Side-chain swaps in a nanobody against a ComN-like regulator

The target is a ComN-like post-transcriptional regulator from Paenibacillaceae, possibly a single domain of it: MNILPIHERLAELWTIRIRRQLTGDEQADFEHCLAVNAMHIRQLANLHNLSLIASMVQDVEWQHEICQRLEKLSGQPPGSPQT

The starting nanobody, numbered sequentially like the target, is: QVQLQESGGGLVQAGGSLRLSCAASGRISSNDLFGWFRQAPGKEREFVAAVQWSDGTTYNADSVKGRFTISRDNAKNTVSLQMNSLKPEDTAVYYCAAIQRDFYSGSTNIYWGQGTQVTVSS

Here is the predicted structure of the unmutated complex.
């Protein structure tokens, strides 16, 4: 499982701010990372909502598309085709 | 949690138009998906259309593409379904639905309105 760069930067900035005030550039990075994360989470949430609909109507092609989009968006390793 | 009330159903002639409305109250999140499903007598519930609450992105079932348009109004907390070129096979009870993710459990849940009857006569 890959760690998203924005999450790694958020963790770093949080650790810094415990010890001192963030610089102006660091604060801007913090706010940028939060904005990107919010957009990322909204996209993930939408795909999970659509997954419920696709499952309820048994649309396998749509379920497959949603799974592919979830894998790309989450930054997870490519879905291992395990036999 | 979220409460949904449909309106706008009725009797219409084939080829006609009808606009359904769904008033949402209670818990609403920007990450919610709202939609319409329908159920004709003796048939299973069928997906019609959905809209993402935050940005208005829409999804339509193939059977209604080009004829039905879903939209939402964040200020009024309403979701609408404009139905054009209606056919007798569109006759059904139409349900408003809210698809919400529970952030604490990670589960996705669906909540339903009471339904509104649409009847398309030939």
């Amino acid at each position: 499982m890959n760690i998203l760069p924005i999450h790694e930067r958020l963790a770093e900035l949080w650790t810094i701010r415990i010890r001192r005030q963030l610089t102006g550039d660091e604060q801007a990075d913090f706010e940028h990372c939060l904005a990107v994360n919010a957009m990322h989470i909204r996209q993930l949430a939408n795909l999970h909502n659509l997954s419920l609909i696709a499952s309820m109507v048994q649309d396998v092609e749509w379920q497959h598309e949603i799974c592919q989009r979830l894998e790309k968006l989450s930054g997870q390793p490519p879905g291992s085709p395990q036999t | 949690q979220v409460q949904l009330q449909e309106s706008g159903g009725g009797l219409v002639q084939a080829g006609g138009s009808l606009r359904l409305s769904c008033a949402a109250s209670g818990r609403i999140s920007s990450n919610d998906l709202f939609g319409w499903f329908r159920q004709a007598p003796g048939k299973e519930r069928e997906f019609v259309a959905a809209v993402q609450w935050s940005d208005g992105t829409t999804y339509n079932a193939d059977s209604v593409k080009g004829r039905f348009t879903i939209s939402r109004d964040n200020a009024k907390n309403t979701v609408s379904l404009q139905m054009n070129s209606l056919k007798p096979e569109d006759t059904a009870v139409y349900y408003c639905a809210a698809i919400q993710r529970d952030f604490y459990s990670g589960s996705t849940n669906i909540y339903w309105g009471q339904g509104t009857q649409v009847t398309v006569s030939s």

All structures and changes in binding here come from prediction, not from measurement.

1. In our computational screen, I99F is predicted to leave binding about the same. The swap replaces a branched aliphatic side chain in the binder's CDR3 with an aromatic ring. Neither version settles into a reliable position on the target, so there are no contacts to compare. The starting design remains the reference, the best design so far.

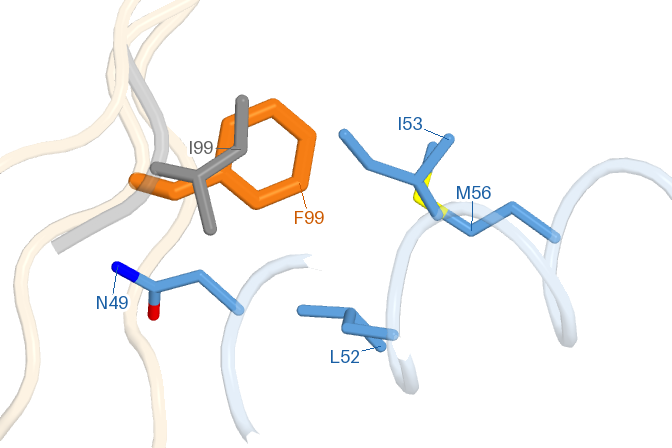
I99F with target N49, L52, I53 and M56, showing the old side chain in gray, the new one in orange and target residues in blue. The close-ups each come from a single predicted structure, whose polar contacts are dashed; the discussion ignores those that don't recur across predictions.

2. The N109Q variant, built from the reference, is predicted to be neither appreciably stronger nor weaker as a binder. This CDR3 swap keeps the amide and extends its reach by one carbon. The docking stays uncertain, and the reference is unchanged.

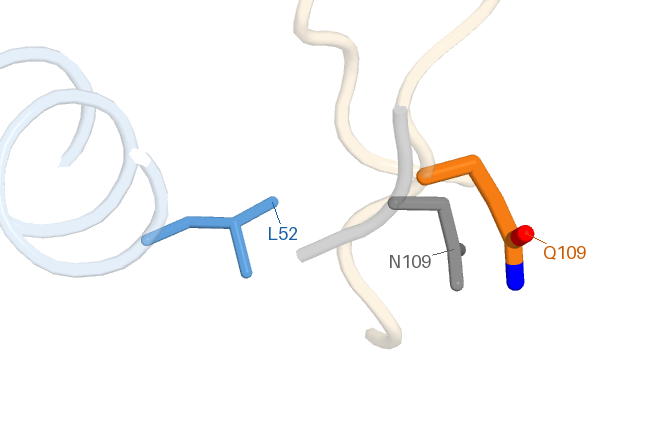
N109Q with target L52.

3. Carrying L33Q, the binder forms a predicted interaction that is weaker than that of the reference. A hydrophobic CDR1 side chain becomes a polar one. Losing nonpolar surface could be the cost, but neither design has a trustworthy pose against which to check that idea. L33 stays.

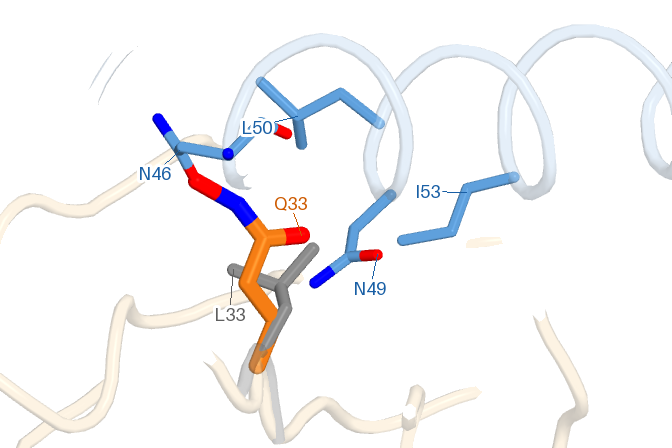
L33Q with target N46, N49, L50 and I53.

4. The L33I variant is predicted to bind the target less strongly than the reference. Isoleucine matches leucine in size and hydrophobicity but branches closer to the backbone. With the pose still unresolved, we can only infer that shape matters here as well as greasiness. The swap is dropped.

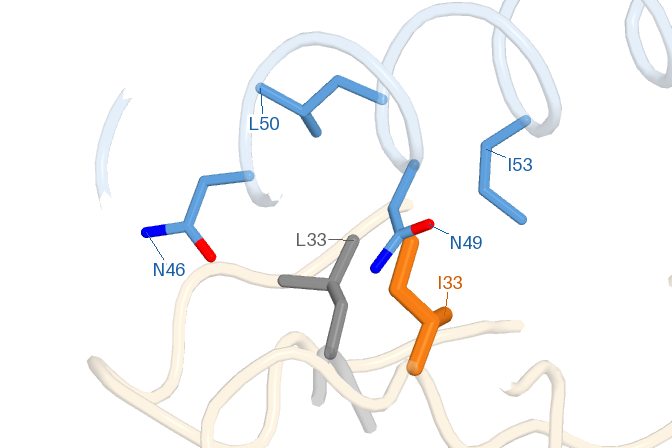
L33I with target N46, N49, L50 and I53.

5. S54G against the reference: stronger predicted binding. The model now places the binder on the target with some confidence, yet G54, in CDR2, makes no lasting contact of its own. Glycine allows backbone angles that serine disfavors, so it may help the loop adopt a suitable shape, although the contacts do not establish this. The variant becomes the reference.

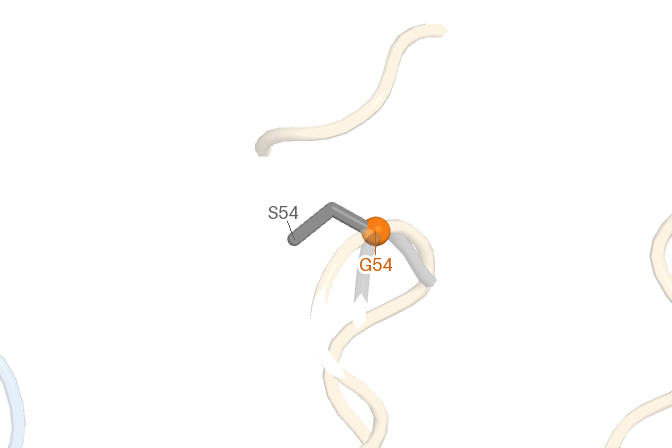
S54G, with the old binder laid onto the new pose and no target residue close enough to draw.

6. Computed for R101Y: much tighter binding to the target. In CDR3, R101 only grazes target H48 and L52, whereas Y101 rests against target A45 and H48 and hydrogen-bonds to N49 through its backbone. Binder N31 and I99 also gain backbone hydrogen bonds to N49, and N31 meets A45, while framework F37 loses target V57. A flat ring plausibly fits the helix surface beside the small alanine better than a flexible, charged chain, steadying the neighboring residues too. This is the new reference.

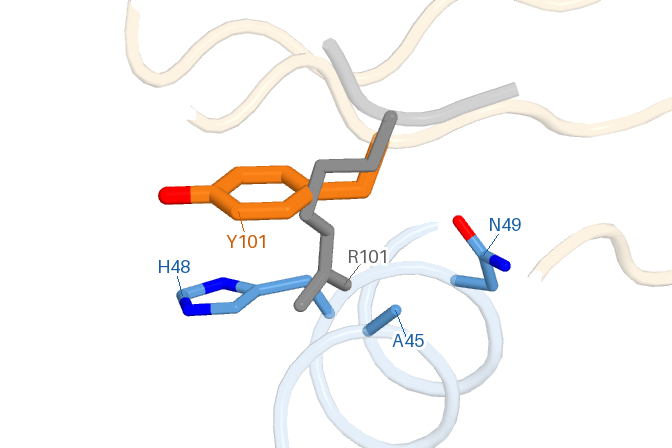
R101Y with target A45, H48 and N49, the old binder laid onto the new pose.

7. Our screen predicts that N31E weakens binding. In CDR1, N31 touches target A45 and makes a backbone hydrogen bond to target N49. Glutamate keeps both and also lies against target R42. An acid beside an arginine looks attractive, but no salt bridge appears, and the contacts do not account for the loss. N31 stays.

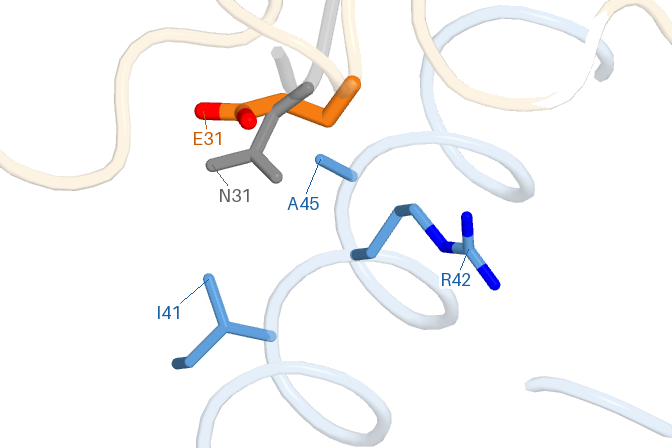
N31E with target I41, R42 and A45.

8. Built from the reference, the T57S variant is expected to bind about equally well. The swap removes a methyl group from a CDR2 residue that has no persistent contact with the target in either form. Framework F47 picks up target V57 without evident benefit, and the reference stands.

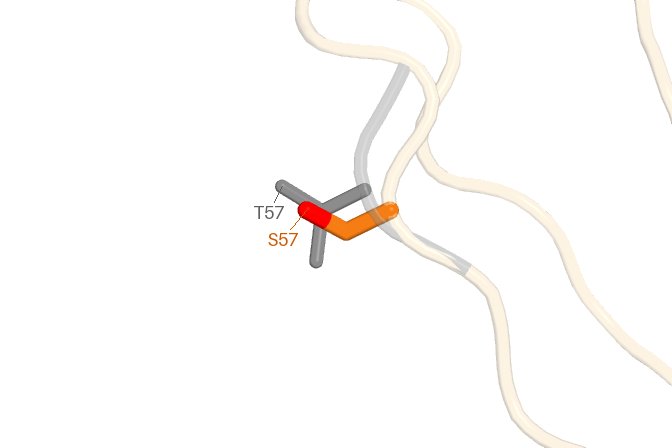
T57S, with no target residue close enough to draw.

9. With N31L+T108Q, the binder's modelled interaction is weaker than that of the reference. L31 gives up the asparagine's contacts with target A45 and N49. In CDR3, Q108 keeps the threonine's packing on target L52 and adds hydrogen bonds to N49 and the backbone of H48. Binder F47 reaches target V57, but I99 leaves L52, and both I99 and Y101 lose their backbone bonds to N49. The new hydrogen bonds seem a poor trade for the old ones, though we cannot divide the blame between the swaps. Neither is kept.

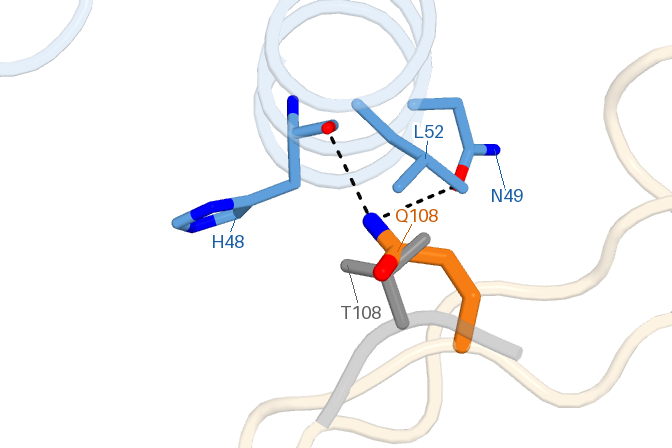
T108Q with target H48, N49 and L52.

10. The I99F+S107D variant is predicted to bind more strongly than the reference. F99 preserves the isoleucine's backbone bond to target N49 and its packing on N49, L52 and I53, and extends to M56. Position 107, also in CDR3, has no stable target contact as serine or aspartate. Binder Q52 now meets target R42, and T108 touches and hydrogen-bonds to N49. A larger ring covering more hydrophobic surface is a reasonable explanation, but I99F alone made little difference in the starting design, and S107D is never tested alone. Both swaps enter the reference.

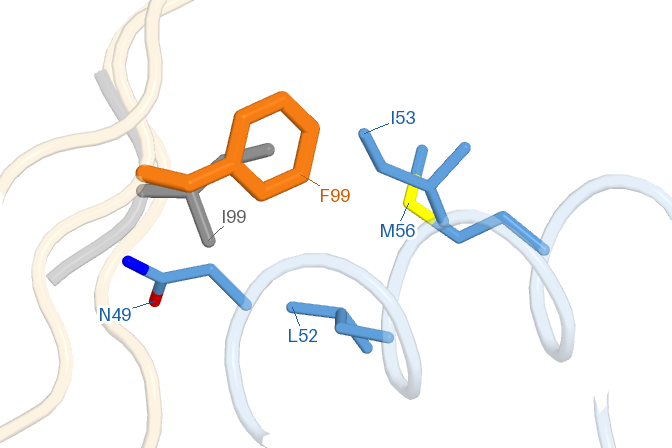
I99F with target N49, L52, I53 and M56.

11. Y101R compared with the reference: far weaker predicted binding. The restored arginine still lies against target A45 and H48, but the backbone bond to N49 disappears. Binder N31 also loses A45, and F103 loses target I41 and L44. This reversal supports the inference that tyrosine holds the surrounding loops in place as well as making its own contacts. Y101 stays.

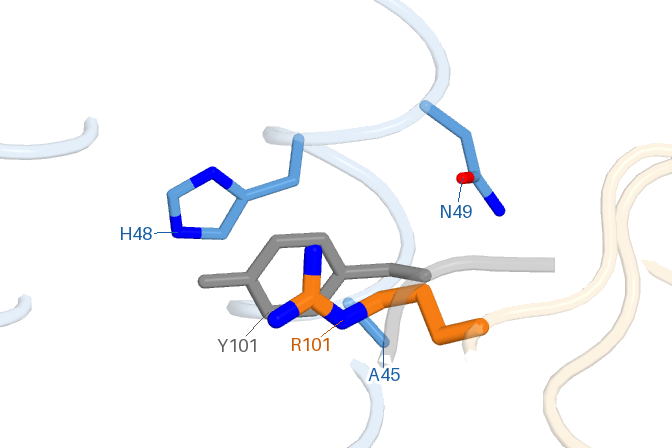
Y101R with target A45, H48 and N49.

12. For N31D, the computation gives weaker binding. In the current reference, N31 simply packs against target A45. Aspartate keeps that contact and adds a backbone hydrogen bond to N49, while binder F47 gains target V57. The contacts again offer no explanation. Since both acids fare worse than asparagine, the cost may lie in partly burying a negative charge. The swap is set aside.

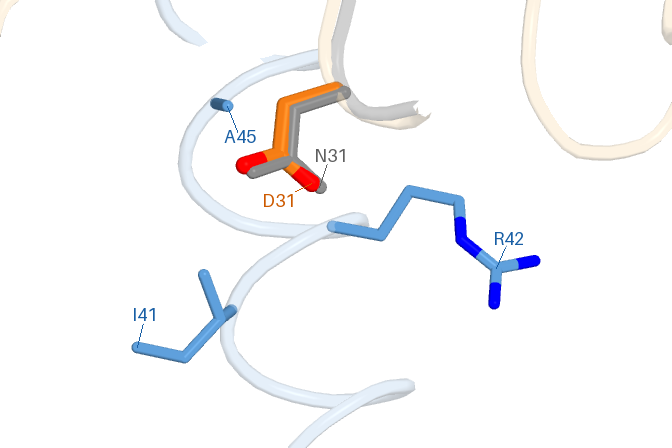
N31D with target I41, R42 and A45.

13. In the screen, N31M+F103V is predicted to weaken binding greatly. M31 loses target A45. In CDR3, F103 covers target M1, I41, L44 and A45, and valine holds on to none of them. Binder D32 gains a hydrogen bond to target N49, but Q52 loses R42, and F99 loses both M56 and its backbone bond to N49. Valine is probably too short for this hydrophobic patch, although the methionine may share responsibility. The reference stands.

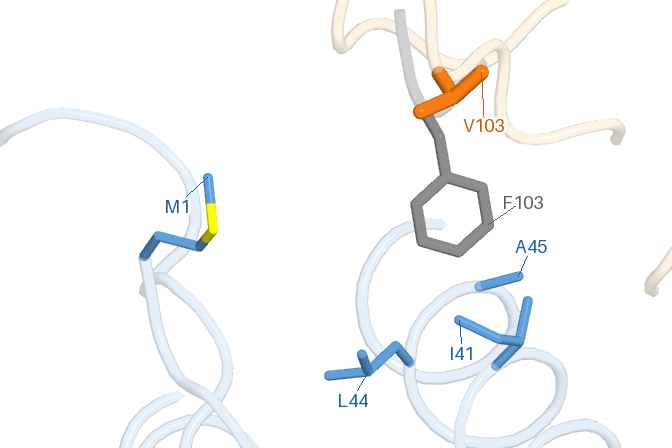
F103V with target M1, I41, L44 and A45.

14. The F99D variant, made from the reference, is by prediction a much weaker binder. F99 lies across target N49, L52, I53 and M56, and with aspartate the binder no longer docks convincingly at all. A short, charged side chain would leave this largely nonpolar surface uncovered and be costly to strip of water. F99 stays.

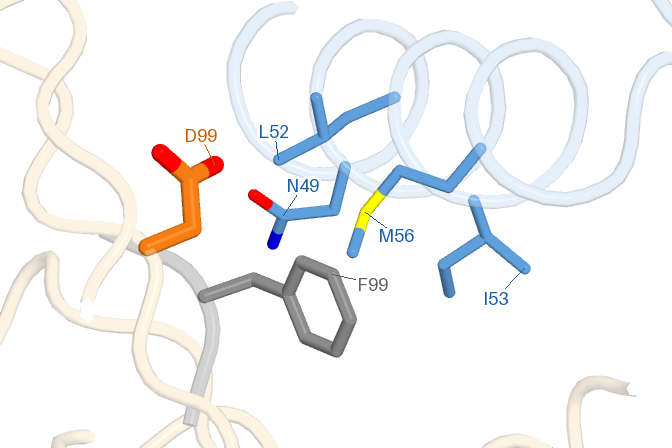
F99D with target N49, L52, I53 and M56.

15. Carrying Y101I+I110L, the binder has a far weaker computed interaction than the reference. Before the swaps, Y101 contacts target A45, H48 and N49, while I110, in CDR3, sits on target L52 and M56. Afterwards there is no dependable pose. Removing the ring fits the earlier results at position 101, but even the conservative change at 110 could contribute. Both swaps are discarded.

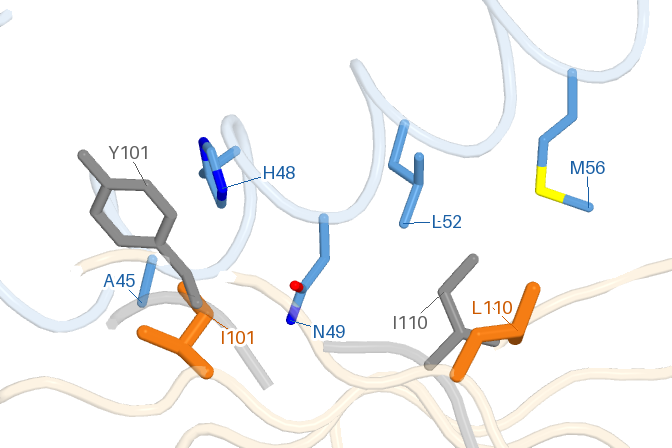
Y101I+I110L with target A45, H48, N49, L52 and M56.

16. The L33F+G54T variant is expected to bind less strongly than the reference. F33 adds target N46 to the leucine's contacts with N49 and L50, and T54 presses on target R42, which glycine only brushes. Binder Q52 and Y101 gain hydrogen bonds to target N46 and H48, respectively, and F47 meets V57. However, binder F37 loses target I53, and Y59 loses its hydrogen bond to N46. The added bulk may shift the binder away from a better fit, but neither swap is isolated. Neither is carried forward.

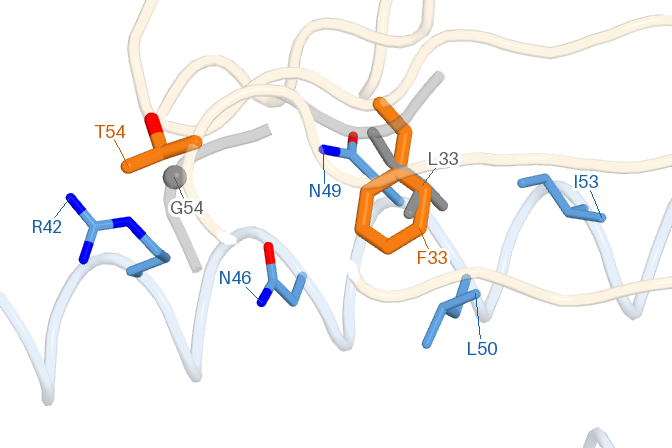
L33F+G54T with target R42, N46, N49, L50 and I53.

17. L33G versus the reference: weaker binding in the model. Leucine packs against target N49 and L50, whereas glycine scarcely reaches N49. Binder F99 loses target M56, and T108 trades its hydrogen bond to N49 for one to the backbone of H48. Taken with the other swaps at position 33, this suggests that leucine's particular size and shape suit the space. L33 stays.

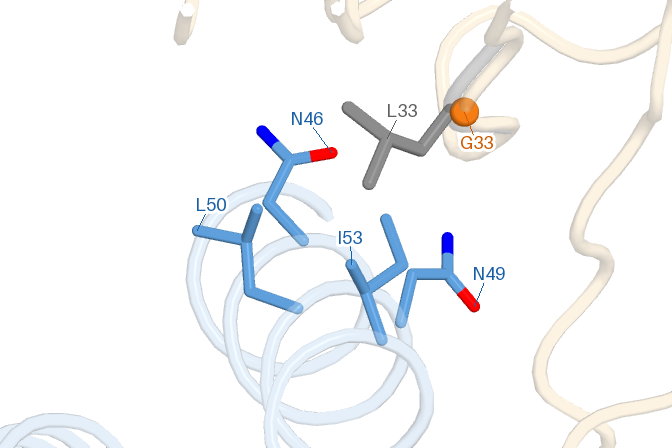
L33G with target N46, N49, L50 and I53.

The best design overall is variant 10, which carries S54G+I99F+R101Y+S107D. It is predicted to bind far more strongly than the starting nanobody, with moderate confidence in the modelled interface.

Its sequence is: QVQLQESGGGLVQAGGSLRLSCAASGRISSNDLFGWFRQAPGKEREFVAAVQWGDGTTYNADSVKGRFTISRDNAKNTVSLQMNSLKPEDTAVYYCAAFQYDFYSGDTNIYWGQGTQVTVSS

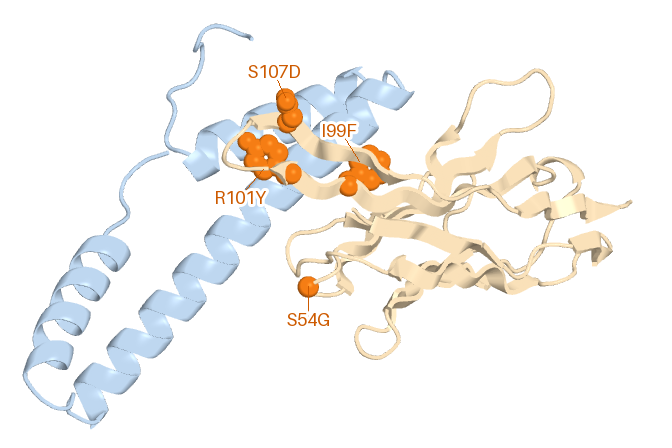
The whole final complex, with the target in pale blue, the binder in pale orange and side chains that differ from the start as orange spheres.

The predictions favor a binder that covers the target's helical surface from I41 to M56 with aromatic and aliphatic side chains. CDR3 supplies much of this: tyrosine at 101 against target A45 and H48, a large hydrophobic residue at 99 across L52, I53 and M56, and phenylalanine at 103 on M1, I41, L44 and A45. Binder I110 and framework F37, F47 and W112 extend the cover around target L52, I53, M56 and W62, though their individual contributions are untested.

Within that surface, target N49 is the polar hub, hydrogen-bonding to binder T108 and the backbones of F99 and Y101. Binder S30, Q52 and Y59 attend to target R42 and N46. The models prefer leucine at binder position 33, against target N49 and L50, neutral asparagine at 31, and glycine at 54.

They disfavor acids at 31 and 99, arginine at 101, and every replacement tried for L33. Giving up the ring at 103 also looks costly, though it is seen only in a paired swap. Extra contacts are a poor guide by themselves, since several variants gain them and are still predicted to bind more weakly. The favored designs keep the hydrophobic cover and the hydrogen bonds to target N49 together.